The target is thioredoxin from Paenibacillus, a member of a family of small proteins that carry out thiol-disulfide exchange. The site combines a loop bearing an exposed phenylalanine, a neighbouring helical stretch, and a second loop with backbone groups open to hydrogen bonding.

Target sequence: MKPVRGQELQAFMPGRPVAAAESRRALYVYSPFCGTCRLAERILALLEQSYPQLAIASVNVLDAAELVQAHRIESVPCLLLWGEDTPERESEPEKIYAFHSVTYMYERLKGGGLL

The starting design is a 94-residue minibinder: SVLEKLEKVLKKSDIPSKETAKEVEKILKKYFYPKYGVDVKLDLEYDDDGEPYLELSMYPYYDENGEDGLEINRSRYKSNKEFLDKLKEVIESN

Co-folded model of the target and the binder:
């Protein structure tokens, strides 16, 4: 996953168009204190290795307070998904808090149009 | 350093206690709030078997009415050594 921080996060804020340099439609939000985040990270890494087109970005929640508030993220780990029908990120992303398995996440990403 | 202060408190015993929670919370607030704009709460809690653990809660903001912002982390540590090891990992990586 591509780590993002600082001004790079602005491309993921609500109501902002995707900048030409940032086309990723998936943002993984994690905490270094989160015990379940290692499993979630491993699941997403396996999927990205198998499907490089996923191009998942990641952010440490400690660096992302504004983004957490803006999207009303309730817990970590969280995967934000923007659908194909919103290439400029003008609609709200889907928020996924459950990371049950590689198969589960594959189906969620496929259903979101990222696969 | 912040890690030296944390070691001094967390190495006194491996068993979580209310006194440890209060002392460590004070240290963590002084570290995380200026650096990240994140507030920290550390509480002594008990699991279903009655065993003590430290519960770390983190909040990015307070609203205008003085209420806590959205909780961005809730994690549990059944030993002071486990917690200290995690704190070292997080603090040293930044």
């Amino acid at each position: 996953m591509k780590p993002v921080r600082g001004q790079e996060l602005q491309a993921f804020m609500p109501g902002r168009p995707v900048a030409a340099a940032e086309s990723r439609r998936a943002l993984y939000v994690y905490s270094p204190f989160c015990g379940t985040c290692r499993l979630a990270e491993r699941i997403l890494a396996l999927l990205e290795q198998s499907y490089p087109q996923l191009a998942i970005a990641s952010v440490n929640v400690l660096d992302a307070a504004e983004l957490v508030q803006a999207h009303r993220i309730e817990s970590v780990p969280c995967l934000l998904l923007w659908g194909e029908d919103t290439p400029e990120r003008e609609s709200e992303p889907e928020k996924i808090y459950a990371f049950h398995s590689v198969t589960y996440m594959y189906e969620r990403l496929k259903g979101g149009g990222l696969l | 350093s912040v890690l030296e202060k944390l070691e001094k408190v967390l190495k006194k015993s491996d068993i979580p206690s209310k006194e440890t929670a209060k002392e460590v919370e004070k240290i963590l607030k002084k570290y995380f709030y200026p650096k990240y704009g994140v507030d920290v709460k550390l509480d002594l809690e008990y699991d279903d078997d009655g065993e003590p653990y430290l519960e770390l809660s983190m909040y990015p903001y307070y609203d205008e009415n003085g209420e806590d912002g959205l909780e961005i982390n809730r994690s549990r540590y059944k030993s002071n050594k486990e917690f200290l090891d995690k704190l070292k990992e997080v603090i040293e990586s930044n």

All structures and changes in binding described here come from a computational model's assessment of each variant, not from measurement. Each swap is made in the best design so far, the parent sequence, and compared with it.

With isoleucine in place of Tyr36, the binder is predicted to bind less strongly. The tyrosine, in the second helix, rests against target Leu62. The variant has no reliable modelled pose, so we can only suspect that the shorter, branched side chain covers that leucine poorly.

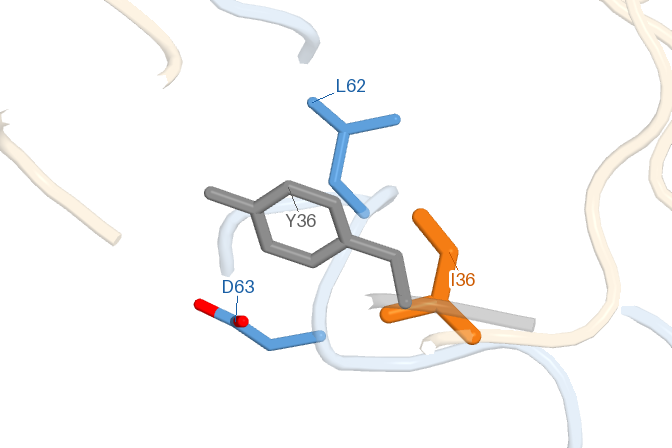
Isoleucine in place of Tyr36 near target Leu62 and Asp63, with the old side chain gray, the new one orange and target residues blue. Only one of the repeated predictions is pictured each time, with dashes for its possible hydrogen bonds; the discussion ignores those that don't recur across predictions.

Valine in place of Lys86 is a probable wash in the model, and is not kept. This third-helix lysine hydrogen-bonds to the backbone of target Pro32 and touches target Phe33, but sits near the like charge of target Arg38. Valine keeps only the Phe33 contact, so relief from repulsion may offset the lost bond.

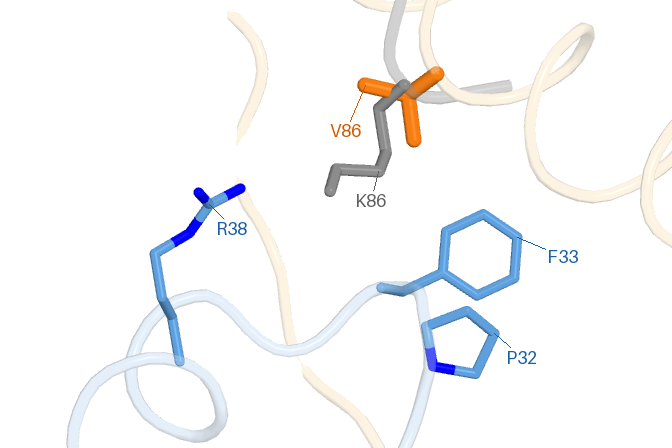
Valine in place of Lys86, with target Pro32, Phe33 and Arg38.

For predicted binding, alanine in place of Leu70 is beneficial. The leucine, on the third strand, only grazes target Arg72 and Ile73, and alanine makes no lasting contact. However, binder Tyr61 gains a hydrogen bond to the backbone of target Ile73, perhaps because removing bulk lets it settle closer. This becomes the parent sequence.

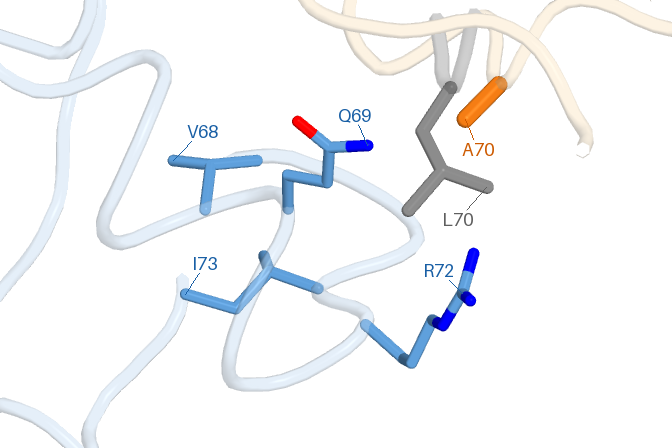
Alanine in place of Leu70, with target Val68, Gln69, Arg72 and Ile73.

The model places glutamate in place of Tyr61 below the parent sequence. From the second strand, the tyrosine lies against target Val68 and Gln69 and bonds to the target's Ile73 backbone. Glutamate merely brushes Gln69, and its carboxylate can neither supply a ring's surface nor donate a hydrogen bond.

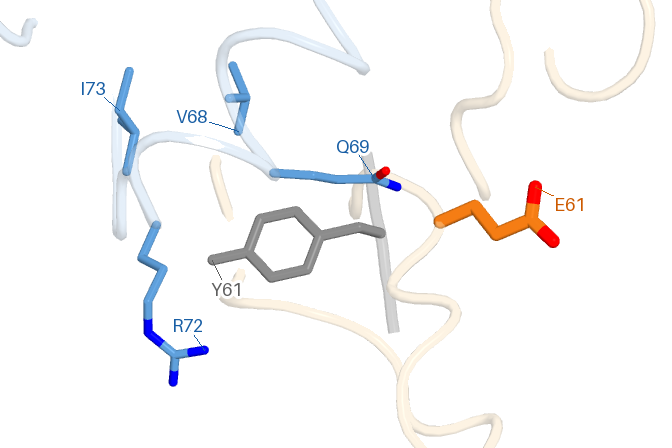
Glutamate in place of Tyr61, with target Val68, Gln69 and Ile73.

The call for leucine in place of Tyr36 is that predicted binding falls sharply. No dependable pose emerges to show what becomes of the contact with target Leu62. Since isoleucine also loses ground, hydrophobicity alone seems a poor substitute for the tyrosine's shape and reach.

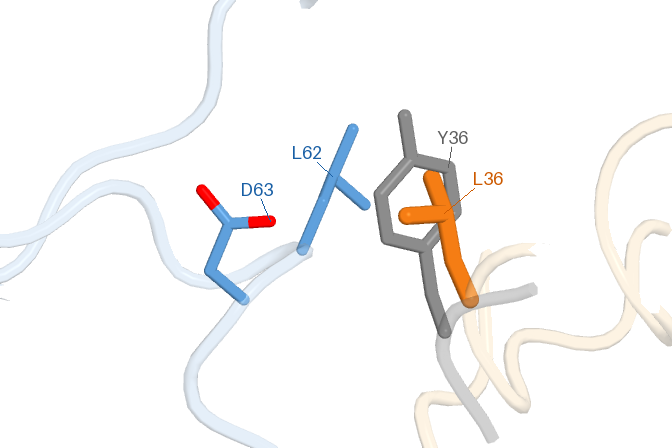
Leucine in place of Tyr36, near target Leu62 and Asp63.

Given valine in place of Leu56, the binder is expected to bind much less strongly. This second-strand leucine meets target Phe33. Valine is a carbon shorter and may fall short of the ring, though the modelled complex is too uncertain to confirm that.

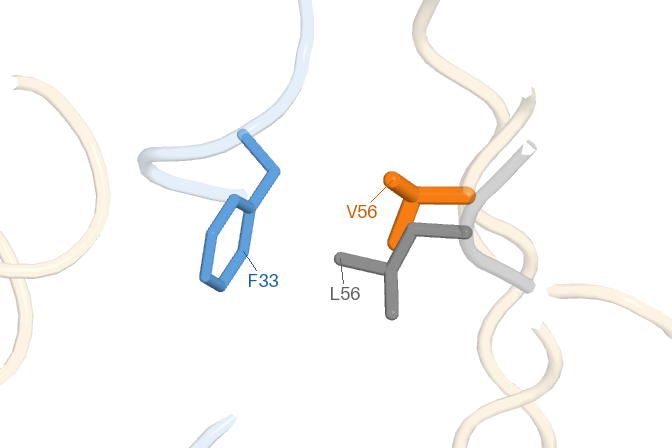
Valine in place of Leu56, with target Phe33.

Methionine in place of Tyr77 is a probable impairment, and the model makes it a large one. On the third strand, methionine actually leans on target Phe33, which the tyrosine only skims. But binder Tyr61 loses its hold on target Val68, Gln69 and Ile73, suggesting that the local gain unsettles the other side of the interface.

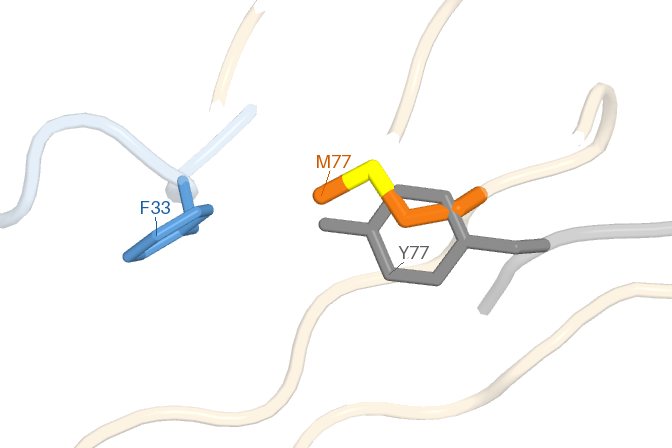
Methionine in place of Tyr77, with target Phe33.

For computed binding, threonine in place of Lys86 is strongly detrimental. Threonine still touches target Phe33 but gives up the bond to the target's Pro32 backbone. Binder Tyr61 again disengages, and new contacts from binder Tyr62 to target Gln69 and binder Tyr77 to the Phe33 backbone apparently do not compensate.

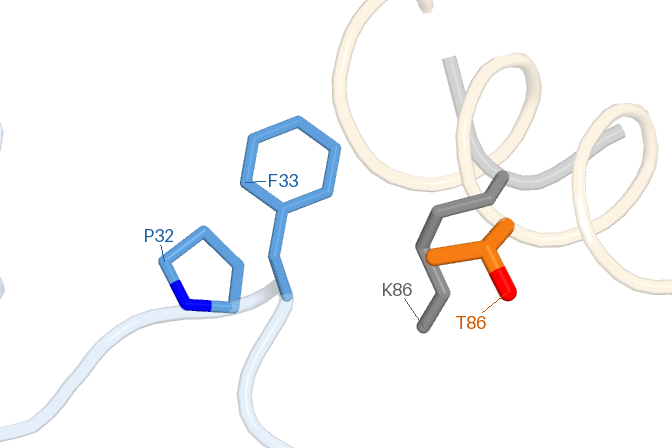
Threonine in place of Lys86, with target Pro32 and Phe33.

Modelling ranks proline in place of Met58 far below the parent sequence. Either residue contacts target Phe33 and Leu62, but binder Phe32 parts from that leucine, binder Pro60 from target Val68, and binder Tyr61 from target Ile73. Proline lacks an amide hydrogen and constrains the backbone, so it may distort the second strand.

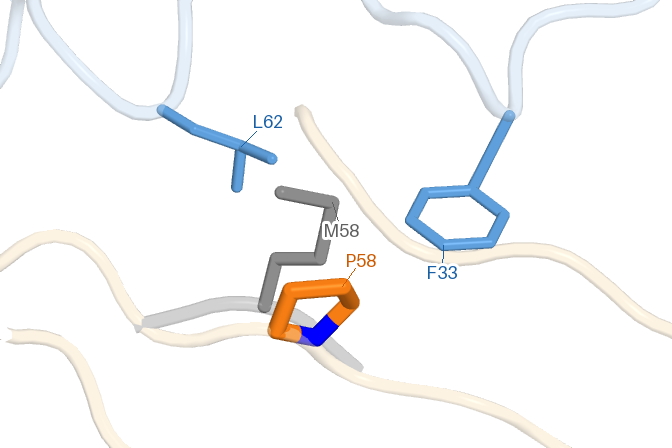
Proline in place of Met58 near target Phe33 and Leu62, with the old binder laid onto the new pose.

For alanine in place of Ile72, the prediction is that binding goes down. This third-strand isoleucine nestles among target Val68, Glu74, Ser75 and Val76. Alanine preserves the main-chain hydrogen bond with Val76 but loses the packing. Although its neighbours pick up contacts with target Glu74, a methyl group seems too small here.

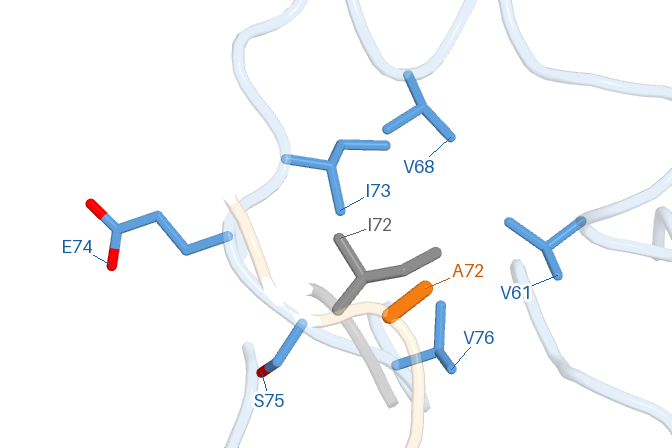
Alanine in place of Ile72, with target Val68, Glu74, Ser75 and Val76.

If the binder carries isoleucine in place of Lys86, it is predicted to bind less strongly. As with threonine, contact with target Phe33 survives, while the bond to target Pro32 and the contacts of binder Tyr61 disappear. Valine may have been tolerated because its parent sequence had no Tyr61 hydrogen bond to lose.

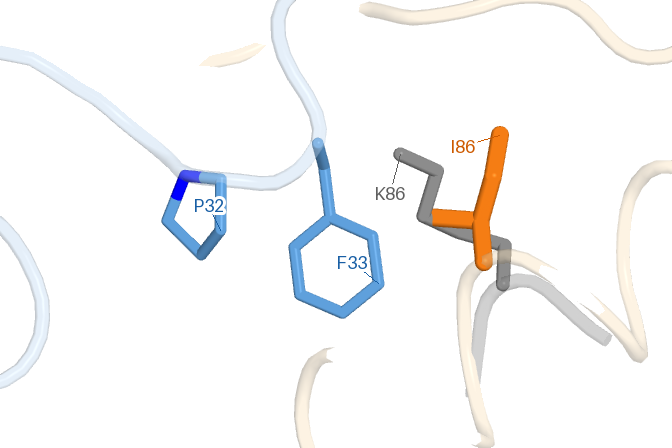
Isoleucine in place of Lys86, with target Pro32 and Phe33.

Valine in place of Pro60 is a probable improvement, by a wide computed margin. It retains the proline's contacts with target Ala65 and Val68 and adds Gln69. Binder Tyr61 trades its packing for a backbone hydrogen bond to that glutamine, while binder Tyr62 lies against target Arg72 and bonds to its backbone. Freeing the second strand from proline's ring plausibly allows this rearrangement. The parent sequence now carries Val60 and Ala70.

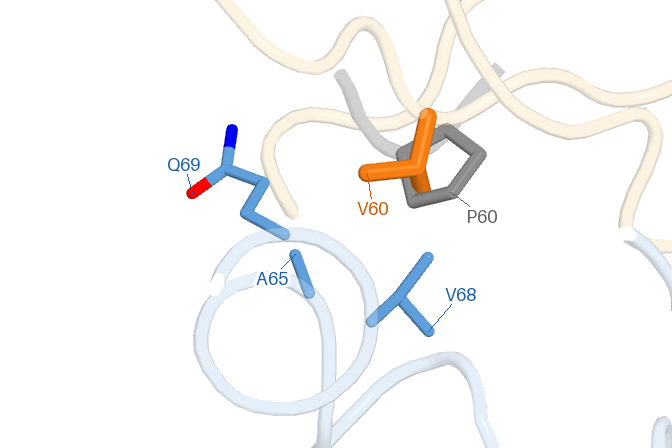
Valine in place of Pro60, with target Ala65, Val68 and Gln69.

For predicted binding, tyrosine in place of Val60 is neutral. Tyrosine still meets target Ala65 and Val68 and adds a hydrogen bond to the backbone of target Val61, but binder Phe32 and Val38 come away from target Leu62. Gains and losses appear to cancel, and valine stays.

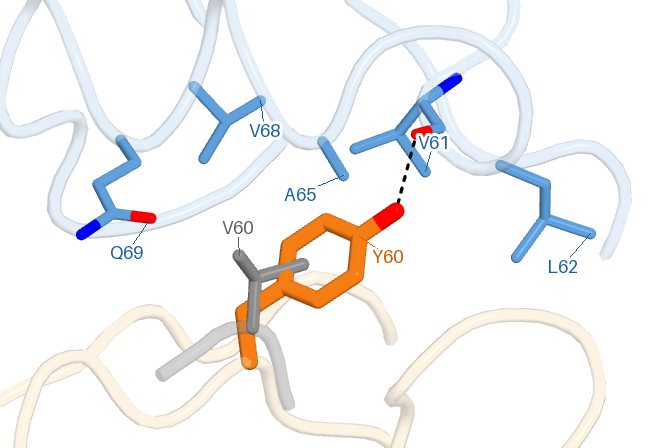
Tyrosine in place of Val60, with target Val61, Leu62, Ala65 and Val68.

The model puts tyrosine in place of Leu87 level with the parent sequence. The third-helix leucine presses on target Phe33, whereas tyrosine hardly reaches it. Contacts reshuffle elsewhere, with binder Ile72 exchanging packing on target Val76 for a main-chain bond, which may help balance the loss. Leucine is retained.

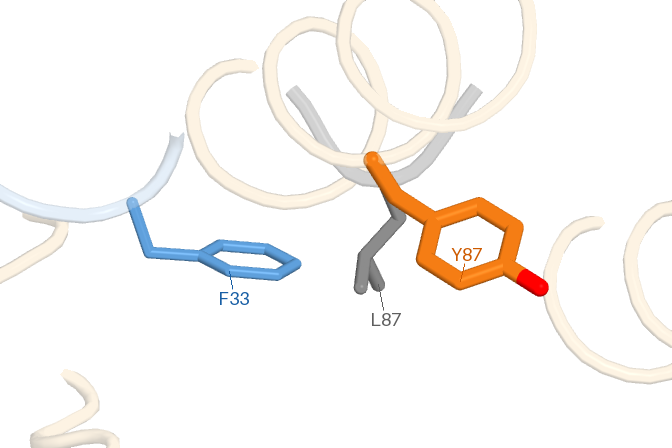
Tyrosine in place of Leu87, with target Phe33.

The call on isoleucine in place of Val60 is that modelled binding drops steeply. Valine fits against target Ala65, Val68 and Gln69, and the variant cannot be placed reliably. Size alone is no explanation, since tyrosine is tolerated, and the contacts leave the cause open.

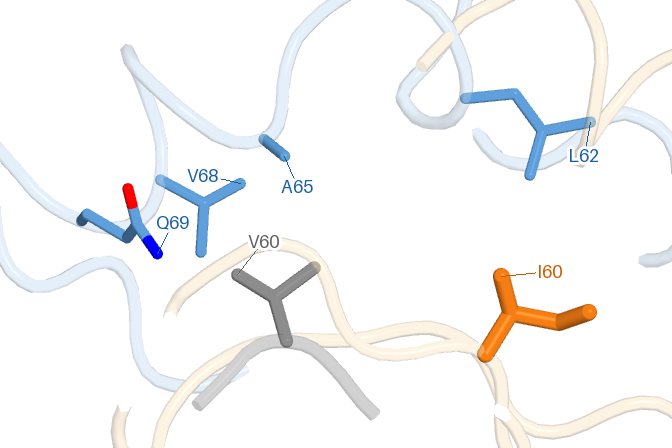
Isoleucine in place of Val60, laid onto the earlier design's pose near target Ala65, Val68 and Gln69.

With tryptophan in place of Tyr62, the binder is expected to bind far less strongly. This loop tyrosine hydrogen-bonds to the backbone of target Arg72 and Ile73. The bulkier indole has no hydroxyl and probably cannot reproduce that arrangement, although there is no trustworthy pose to check.

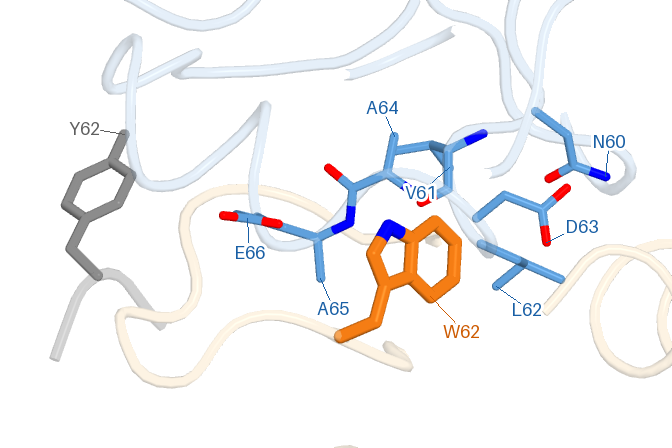
Tryptophan in place of Tyr62, laid onto the earlier design's pose, with target Asn60 through Glu66.

Tyrosine in place of Phe32 is a probable impairment, predicted to be severe. From the second helix, the phenylalanine bridges target Phe33 and Leu62. The variant's placement is uncertain, but burying a hydroxyl among nonpolar groups would likely be costly.

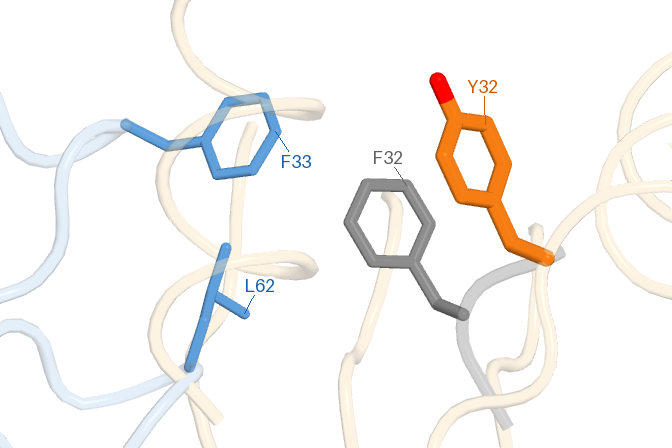
Tyrosine in place of Phe32, laid onto the earlier design's pose near target Phe33 and Leu62.

For modelled binding, asparagine in place of Leu56 is highly detrimental, and no convincing complex forms. Asparagine is close to leucine in shape, but its polar amide is presumably a poor partner for target Phe33. Together with the valine result, this suggests a need for both reach and nonpolar character.

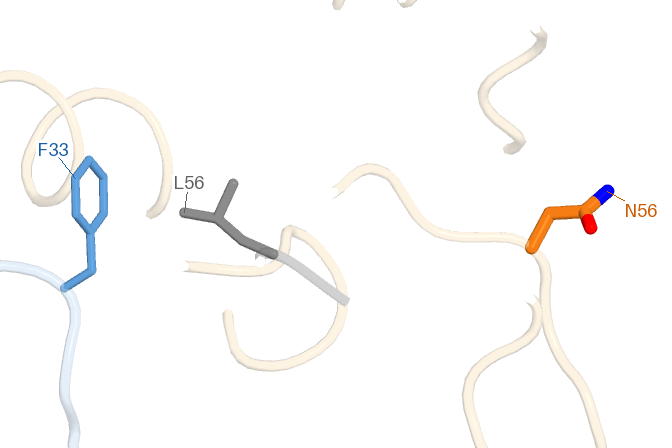
Asparagine in place of Leu56, laid onto the earlier design's pose beside target Phe33.

The prediction ranks valine in place of Ile72 above the parent sequence, and the swap is kept. Both residues sit against target Val61 and Val76, but with valine, binder Glu71 gains a main-chain hydrogen bond with target Glu74. Trimming a carbon may let the backbones approach while preserving packing that alanine cannot supply.

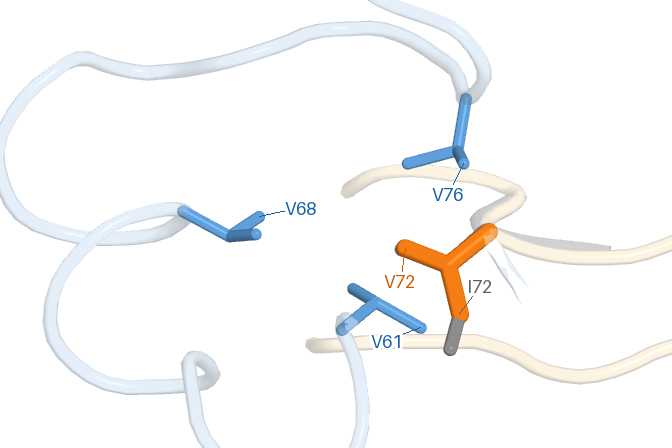
Valine in place of Ile72, with target Val61, Val68 and Val76.

The best design overall carries Val60, Ala70 and Val72. Its interface is confidently modelled, and its predicted binding is far better than that of the start.

Final sequence: SVLEKLEKVLKKSDIPSKETAKEVEKILKKYFYPKYGVDVKLDLEYDDDGEPYLELSMYVYYDENGEDGAEVNRSRYKSNKEFLDKLKEVIESN

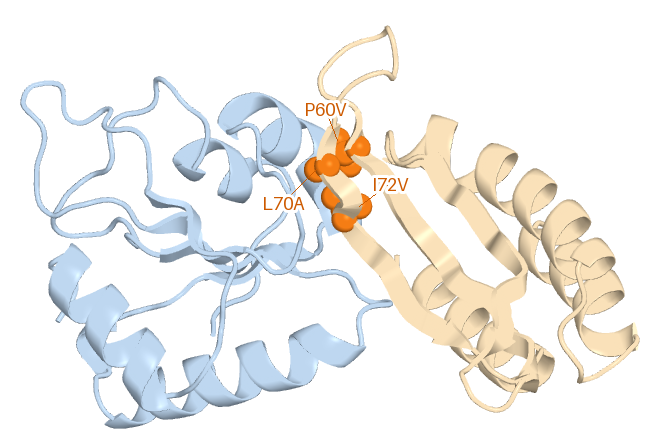
The whole final complex, with the target pale blue, the binder pale orange and the side chains that differ from the start as orange spheres.

The predictions favor a binder that surrounds target Phe33 and Leu62 with nonpolar surface. Binder Phe32, Leu56, Met58, Leu87 and Val90 gather around the phenylalanine, while Phe32 and Tyr36 cover the leucine. Position 87 tolerates tyrosine, but added polarity at 32 or 56, a shorter side chain at 56, and aliphatic replacements at 36 all fare badly. At the edge of this patch, binder Lys86 and Tyr77 are worth keeping, with side chains able to hydrogen-bond to the backbone of target Pro32 and Phe33.

Across the site, the predictions favor modest side chains and close backbone contact. In the binder, that means valine at 60 against the target helix (tyrosine does about as well), tyrosines at 61 and 62, alanine at 70, and valine at 72, with Glu71 pairing with the main chain of target Glu74 and Val76. They argue against proline at 58 or 60, isoleucine at 60, glutamate at 61, tryptophan at 62, and cutting position 72 all the way back to alanine.